# A nanobody on a RusA-family endodeoxyribonuclease: reading an interface one substitution at a time

The target is a RusA family crossover junction endodeoxyribonuclease from Clostridia, shown here as a sequence that may be one domain of the protein. Enzymes of this family cut the four-way junctions that form when DNA strands recombine.

Target sequence: MAKFKPSEPYKSGVRLITKWCFPRGKHQDGEYRTTKPDTDNLQKMLKDCMTALGFWSDDAFVASEICEKFWAEVSGIYIKVEML

The binder is a nanobody, a single antibody domain that reaches its target mainly through three loops, the CDRs.

Starting binder sequence: QVQLVESGGGLVQAGDSLRLSCAASGRTVSDLNMAWFRQAPGKEREFVAAILSIGDSTYYADSVRGRFTISKDNAKNTVNLRMNSLKSEDTAIYYCAADDSIMIGAATFQDFYAYWGQGTQVTVSS

Predicted complex (target, then binder):
């Protein structure tokens, strides 16, 4: 994560795009996950981490969030920060 | 912007090997998530292999695991796909893809990749 932080904290509003990919088991690859964990809990955990790493001085700069949860053949996280 | 140009495609016989190369410009491959996808006639584009910027972690579709190897060449700013033991079902247009977002796993969805090459044809005759 630290490798990807900007050289200085974001000074204007940002859009945070996250796609959380969970091991699918019997679910189809790319199917939306509609069970726990809750998206707001995932986003709070990530934003706390990104604030501590210096992506922004305060997560109030995150003016827009798009958060999706999926079942996936390959699990993991996609994270994109767009300047507004 | 990132530009991607594939090369190395061709006509080969089953059991042969090929090496595909994808030259990147505009950004260094060490900072990119790079992937190969392929599309056979009449079928949807499918994931083949990826090498992510974090840790150079690699991922392979089950259909190619053990036969194909993805690697980066930082000096040439390329990503390569070595394809061994080719089968007729490997016949497809192979596309190089790249993205500069953060990926930790989650490498197999084509919609996650922002930049695409024009593709190179691989034809495996029986």
């Amino acid at each position: 994560m630290a490798k990807f932080k900007p050289s200085e904290p974001y000074k204007s509003g940002v859009r945070l795009i996250t796609k959380w990919c969970f091991p699918r088991g019997k679910h189809q690859d790319g199917e939306y996950r509609t069970t726990k964990p809750d998206t707001d809990n995932l986003q709070k955990m990530l934003k706390d981490c990104m604030t501590a790493l210096g992506f922004w001085s305060d997560d109030a700069f995150v003016a827009s969030e798009i958060c999706e949860k999926f079942w996936a053949e390959v699990s993991g996280i996609y994270i994109k920060v767009e300047m507004l | 912007q990132v530009q991607l140009v594939e090369s190395g495609g061709g006509l080969v016989q089953a059991g042969d090997s090929l090496r595909l190369s994808c030259a990147a410009s505009g950004r260094t491959v060490s900072d990119l998530n790079m992937a190969w996808f392929r599309q056979a006639p009449g079928k949807e584009r499918e994931f083949v292999a990826a090498i992510l910027s974090i840790g150079d972690s690699t991922y392979y579709a089950d259909s190619v695991r053990g036969r194909f190897t993805i690697s980066k060449d930082n000096a040439k700013n390329t990503v390569n796909l070595r394809m061994n033991s080719l089968k007729s079902e490997d016949t497809a247009i192979y596309y190089c893809a790249a993205d500069d977002s953060i990926m930790i796993g989650a490498a197999t969805f084509q919609d996650f990749y922002a930049y695409w090459g024009q593709g190179t044809q691989v034809t495996v005759s029986s």

Residues are numbered sequentially along each chain. Everything below is computed, not measured: the structures are models, and the effect of each substitution is inferred from how a structure prediction model judges the interface.

## The site

The target presents a strand running from Gly76 to Lys80, flanked by strand residues Lys19, Cys21, Phe70, Trp71 and Ala72. Beside these lie the loop residues Asp29, Gly30 and Glu73 to Ser75, and, at the other end, Met1 with the helical residues Lys3 and Phe4.

The binder's CDR3 lies along the main strand. Its Ala106, Ile104 and Ile102 form backbone-to-backbone hydrogen bonds with the target's Ser75, Ile77 and Ile79. Side chains fill in around this ladder: binder Phe112 rests on target Lys19, Cys21 and Tyr78, while binder Phe109 covers Cys21, Asp29, Gly30 and Ala72. CDR2 contributes Ile54 against target Phe4 and Tyr59 against target Val74.

## CDR3 along the main strand

The first variant is p.Ile102Gly + p.Ile104Phe. In the parent sequence, Ile102 packs against target Met1, Phe4 and Ile79 and shares a backbone hydrogen bond with Ile79. Ile104 is held by its backbone bond to target Ile77. Predicted affinity falls sharply, and the parent sequence stands. The model no longer settles on a reliable pose, so there are no new contacts to read. Glycine removes the whole nonpolar side chain at 102, which may matter, but the pair cannot be separated.

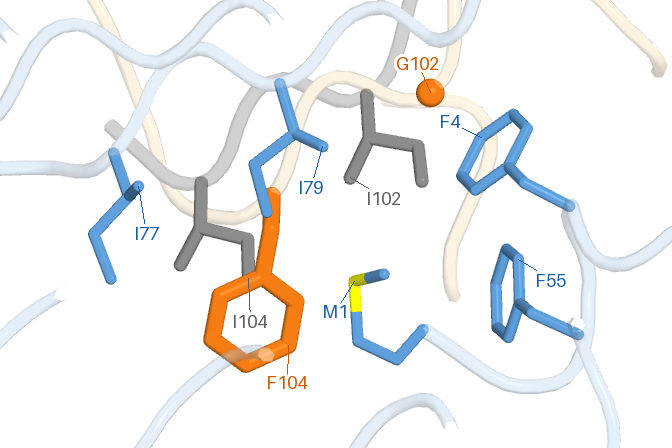
Close-up of p.Ile102Gly + p.Ile104Phe near target residues Met1, Phe4, Ile77 and Ile79, with the old side chains in gray, the new ones in orange and the target's residues in blue. Here and below, any dashes link polar atoms that lie close in one sampled model; the description keeps to bonds found in a majority of the models.

The next variant, p.Ser53Thr + p.Ala106Arg, touches CDR2 and CDR3 together. The backbone of Ser53 hydrogen-bonds to target Lys3. Ala106 packs on target Cys21, Gly76 and Ile77 and pairs with Ser75 through its backbone. This variant also drops far below the parent sequence in predicted affinity and is set aside. Its placement on the target is too uncertain to interpret. Arginine is a long, charged replacement for a small side chain in close contact, a plausible source of trouble, though Ser53Thr changes at the same time.

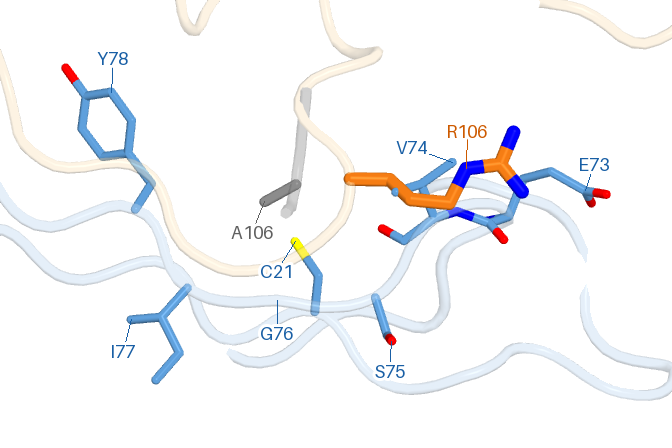
Close-up of p.Ala106Arg, laid onto the earlier design's pose, near target residues Cys21, Val74, Ser75, Gly76 and Ile77.

## The far half of CDR3

Attention moves along the loop with p.Ala107Pro + p.Phe109Ile. Ala107 makes only slight contact with target Val74, whereas Phe109 spreads over Cys21, Asp29, Gly30 and Ala72. Predicted affinity rises, and both substitutions are carried forward into a new parent sequence. Pro107 now packs on Val74, while Ile109 keeps only Gly30. Nearby, binder Thr108 gains a hydrogen bond to target Asp29 and packs on Glu73, and binder Phe112 reaches Phe70; Ala106 loses its packing on Ile77. The contacts gained around the loop may outweigh those lost by Phe109, but the two substitutions share the credit.

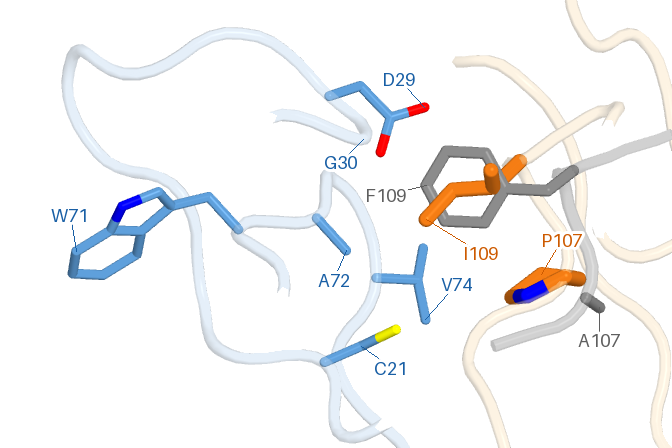
Close-up of p.Ala107Pro + p.Phe109Ile near target residues Cys21, Asp29, Gly30, Ala72 and Val74.

The following variant is a single substitution, p.Gly105Tyr. Gly105 sits between two strand-pairing residues and only grazes target Ser75 and Gly76. Predicted affinity falls sharply, so glycine stays. No dependable pose emerges. Because nothing else changes, the loss belongs to this position; the likely reason is size, since tyrosine puts a bulky ring where the parent sequence has no side chain at all.

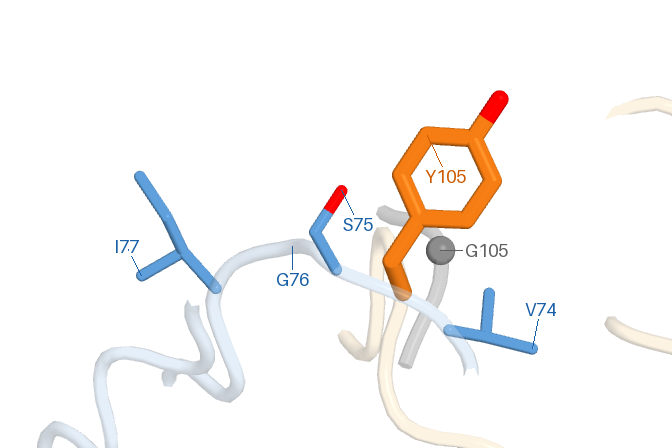
Close-up of p.Gly105Tyr near target residues Val74, Ser75, Gly76 and Ile77.

A smaller side chain enters the same position in p.Ile104Met + p.Gly105Asn. Ile104 now packs on target Met1 as well as pairing with Ile77, and Gly105 still lies lightly against Ser75 and Gly76. The result is again a large fall in predicted affinity, and the parent sequence is kept. The binding mode is lost from the model. Asparagine is smaller than tyrosine but still adds bulk and polarity to glycine, which may contribute; the share due to methionine is unknown.

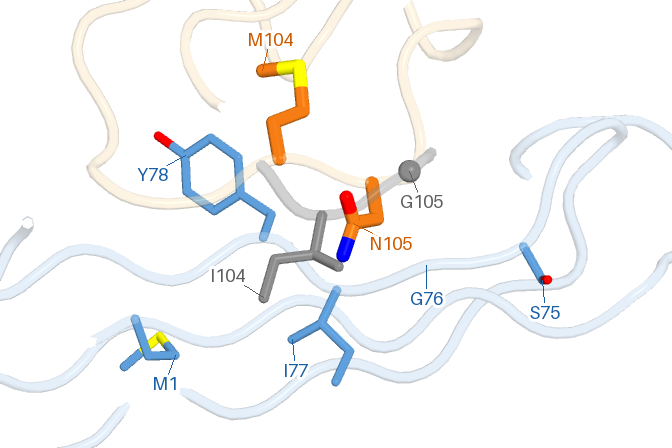
Close-up of p.Ile104Met + p.Gly105Asn, laid onto the earlier design's pose, near target residues Met1, Ser75, Gly76 and Ile77.

Two residues that meet target Tyr78 change in p.Met103Gln + p.Phe112Lys. Met103 packs on Tyr78 alone; Phe112 packs on Lys19, Cys21, Phe70 and Tyr78. Predicted affinity drops steeply, and neither substitution is retained. With no trustworthy pose, the replacement contacts are unknown. Both changes swap a nonpolar side chain for a polar or charged one, a poor match for a largely nonpolar contact, but their effects remain entangled.

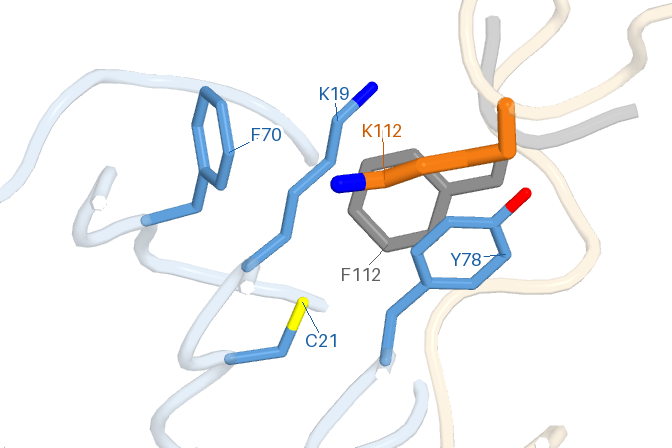
Close-up of p.Phe112Lys near target residues Lys19, Cys21, Phe70 and Tyr78.

The variant p.Ser53Gly + p.Gly105Thr returns to two positions already seen. In the current parent sequence, Ser53 lies only lightly against target Lys3 and Phe4, and Gly105 is as before beside Ser75 and Gly76. Predicted affinity falls sharply once more, leaving the parent sequence unchanged. The model gives no settled arrangement. Added bulk at 105 fits the loss seen with tyrosine alone, although glycine at 53 has not been tested separately.

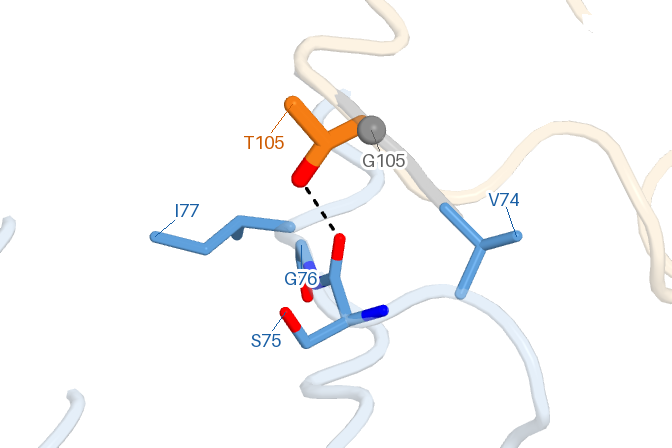
Close-up of p.Gly105Thr near target residues Val74, Ser75, Gly76 and Ile77.

## The start of CDR3 and the tip of CDR2

At the opening of CDR3, p.Asp99Glu lengthens an acidic side chain by one carbon while keeping its charge. Asp99 has only a glancing contact with target Tyr78. Predicted affinity rises, and Glu99 joins the parent sequence. It now packs on Tyr78, hydrogen-bonds to it and forms a salt bridge with target Lys80. The added reach probably explains the gain: the same negative charge can now meet a positive partner.

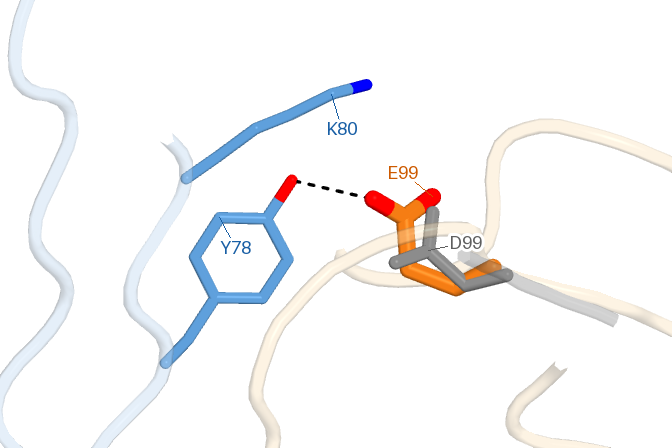
Close-up of p.Asp99Glu near target residues Tyr78 and Lys80.

Next comes p.Ile54Phe + p.Ser101Ala. Ile54 packs on target Phe4, and Ser101 packs on Tyr78 and Lys80. The variant improves on its parent in predicted affinity, and both substitutions are carried forward. Phe54 and Ala101 keep the same packing partners as the residues they replace. Elsewhere, binder Asp100 gains a salt bridge with Lys80, and Ile104 packs on Ile77. The new charge pairing may help, but the contacts do not show which substitution matters more.

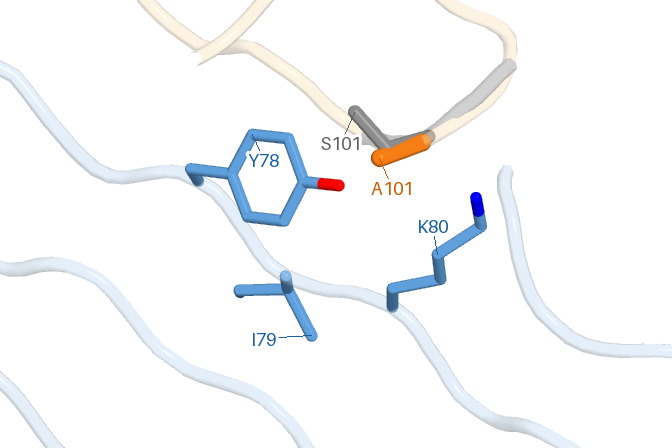
Close-up of p.Ser101Ala near target residues Tyr78, Ile79 and Lys80.

## The Val74 contact and the aromatic at position 112

The variant p.Tyr59Phe + p.Gly105Lys alters both ends of the contact around target loop 73–75. Tyr59 packs on Val74, and Gly105 barely meets Ser75 and Gly76. Predicted affinity falls sharply, and the parent sequence holds. Again the complex cannot be placed reliably. Tyr59Phe removes only a hydroxyl, whereas lysine adds a long charged chain at a position already shown to reject tyrosine, so suspicion leans towards 105 without proof.

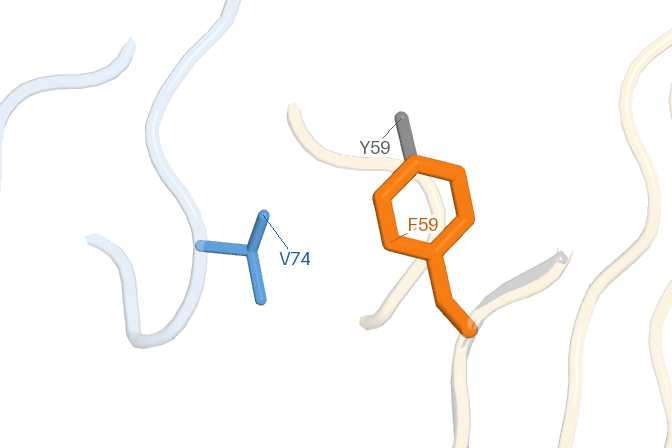
Close-up of p.Tyr59Phe, laid onto the earlier design's pose, near target residue Val74.

Aromatic side chains are introduced at two positions in p.Glu99Tyr + p.Phe112Trp. Glu99 holds the hydrogen bond to Tyr78 and the salt bridge to Lys80; Phe112 packs on Lys19, Cys21, Phe70 and Tyr78. The outcome is a large drop in predicted affinity, and both original residues remain. No clear pose survives. Tyrosine cannot replace glutamate's negative charge opposite Lys80, and tryptophan is larger than phenylalanine; either could contribute.

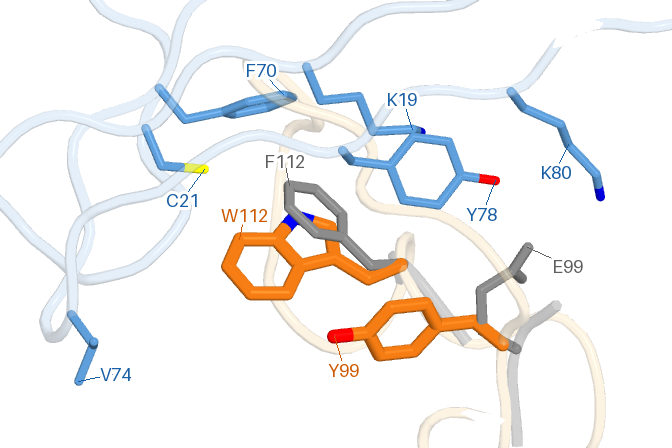
Close-up of p.Glu99Tyr + p.Phe112Trp, laid onto the earlier design's pose, near target residues Lys19, Cys21, Phe70, Tyr78 and Lys80.

An acidic side chain takes position 112 in p.Phe54Ile + p.Phe112Glu, which also restores the starting residue at 54. Phe54 packs on target Phe4, and Phe112 has the same four partners as before. Predicted affinity falls far below that of the parent sequence, which is retained. The interface can no longer be modelled with confidence. Isoleucine at 54 was tolerated in earlier parent sequences, so the charge placed among Cys21, Phe70 and Tyr78 is the likelier problem, though not an isolated one.

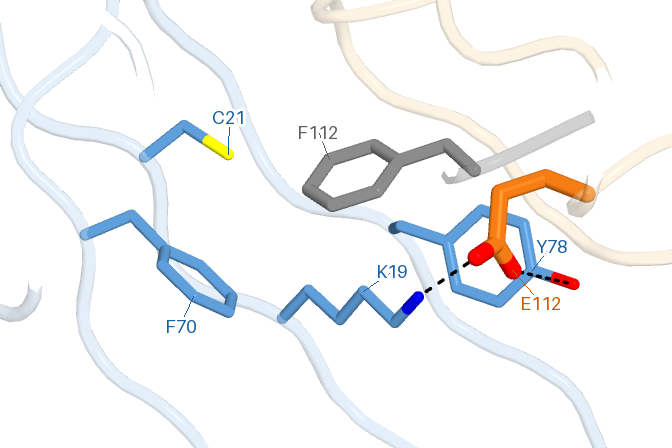
Close-up of p.Phe112Glu near target residues Lys19, Cys21, Phe70 and Tyr78.

## Ile102 and CDR2 beside Met1 and Phe4

Position 102 is now tested alone with p.Ile102Pro. Ile102 still packs on target Met1, Phe4 and Ile79 and still pairs with Ile79 through its backbone. Predicted affinity falls sharply, and isoleucine stays. The modelled pose dissolves. Proline remains nonpolar, so lost polarity match is not the issue; its ring restricts the backbone and removes the N–H group, which probably disturbs the strand pairing.

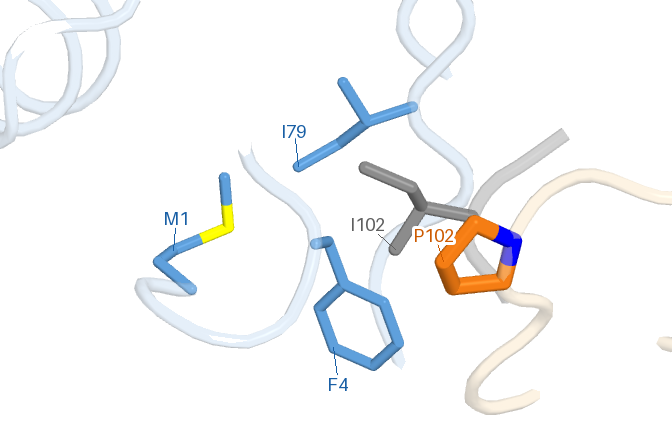
Close-up of p.Ile102Pro near target residues Met1, Phe4 and Ile79.

The same position receives an aromatic side chain in p.Ile102Phe, replacing an isoleucine with those same contacts. Predicted affinity is essentially unchanged, and the parent sequence is kept. Phe102 preserves every contact of Ile102, including the backbone bond. Ala106 gains a backbone bond with Val74, while Phe54 loses its packing on Phe4 and Ile104 its packing on Ile77. These gains and losses may roughly cancel.

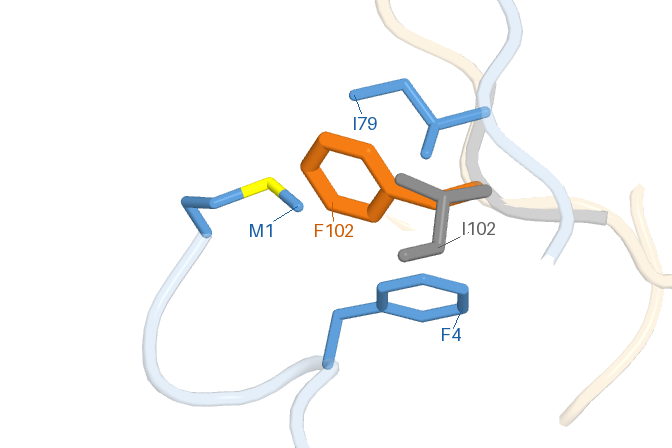
Close-up of p.Ile102Phe near target residues Met1, Phe4 and Ile79.

In CDR2, p.Ser53Ile replaces a small polar residue that only brushes target Phe4. The substitution leaves predicted affinity about where it was, and serine remains. Ile53 does pack on Phe4, as expected of a larger nonpolar side chain. Yet the extra contact brings no clear predicted benefit, and the contacts alone do not say why.

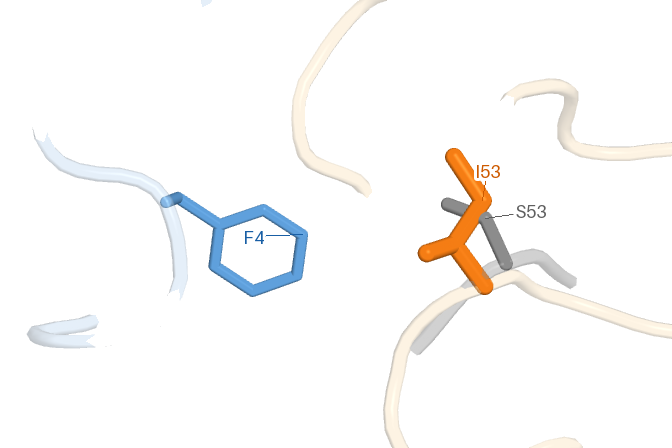
Close-up of p.Ser53Ile near target residue Phe4.

One position along, p.Phe54Tyr adds a hydroxyl to the ring that packs on target Phe4. There is no meaningful shift in predicted affinity, and phenylalanine is retained. Tyr54 packs on Phe4 just as Phe54 does. The shared aromatic ring probably accounts for the similarity, as the hydroxyl brings no new contact.

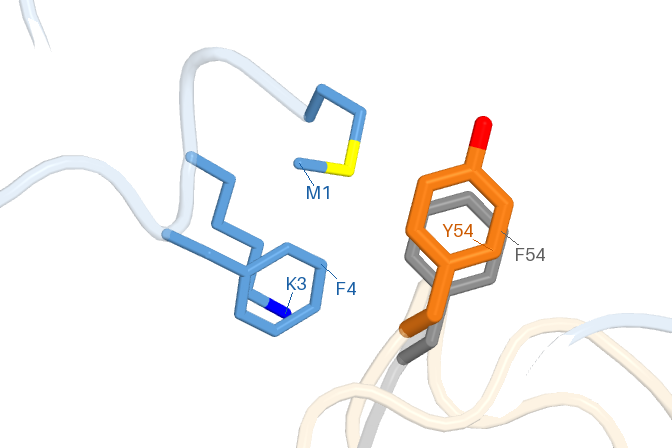
Close-up of p.Phe54Tyr near target residues Met1, Lys3 and Phe4.

## The complete interface

The best design overall is the parent sequence that carries p.Ile54Phe, p.Asp99Glu, p.Ser101Ala, p.Ala107Pro and p.Phe109Ile. Its predicted affinity is far above that of the starting sequence, and its modelled interface is confident.

Final binder sequence: QVQLVESGGGLVQAGDSLRLSCAASGRTVSDLNMAWFRQAPGKEREFVAAILSFGDSTYYADSVRGRFTISKDNAKNTVNLRMNSLKSEDTAIYYCAAEDAIMIGAPTIQDFYAYWGQGTQVTVSS

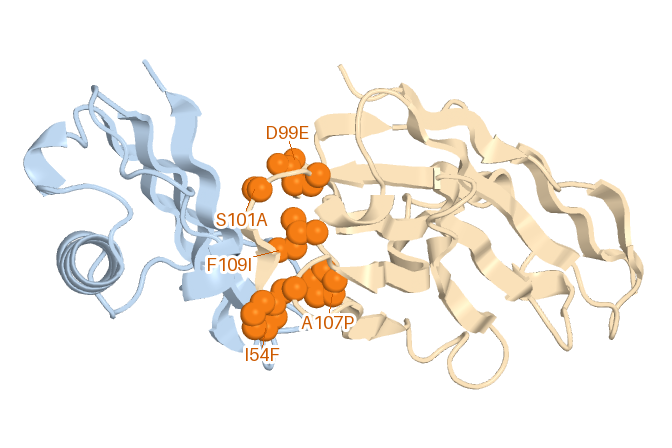
The whole final complex, with the target in pale blue, the binder in pale orange and the side chains that differ from the start shown as orange spheres.

## What this target wants from a binder

The predictions favor a CDR3 that pairs with the target's main strand and leaves that pairing undisturbed. At 102, a large nonpolar side chain suits Met1, Phe4 and Ile79: isoleucine and phenylalanine perform alike, while proline is strongly disfavored. Glycine also appears in a failed variant, but only alongside a change at 104.

Position 105 is best left as glycine. Tyrosine fails there by itself, and asparagine, threonine and lysine all appear in failing pairs. Position 106 probably needs to stay small, though arginine was tried only in combination.

Near Lys80, the predictions favor negative charge with enough reach. Glutamate at 99 is the clearest single gain, and Asp100 can add a second salt bridge. At 112, phenylalanine fits the pocket of Lys19, Cys21, Phe70 and Tyr78; lysine, glutamate and tryptophan all accompany sharp losses, always with a second substitution present.

Around Val74 and Asp29, proline at 107 with isoleucine at 109 works as a pair, with Thr108 bonded to Asp29. In CDR2, position 54 accepts phenylalanine or tyrosine against Phe4, and 53 gains nothing clear from added nonpolar bulk. One question stays open: binder Asp62 lies near target Glu73, a pairing of like charges that no variant addresses.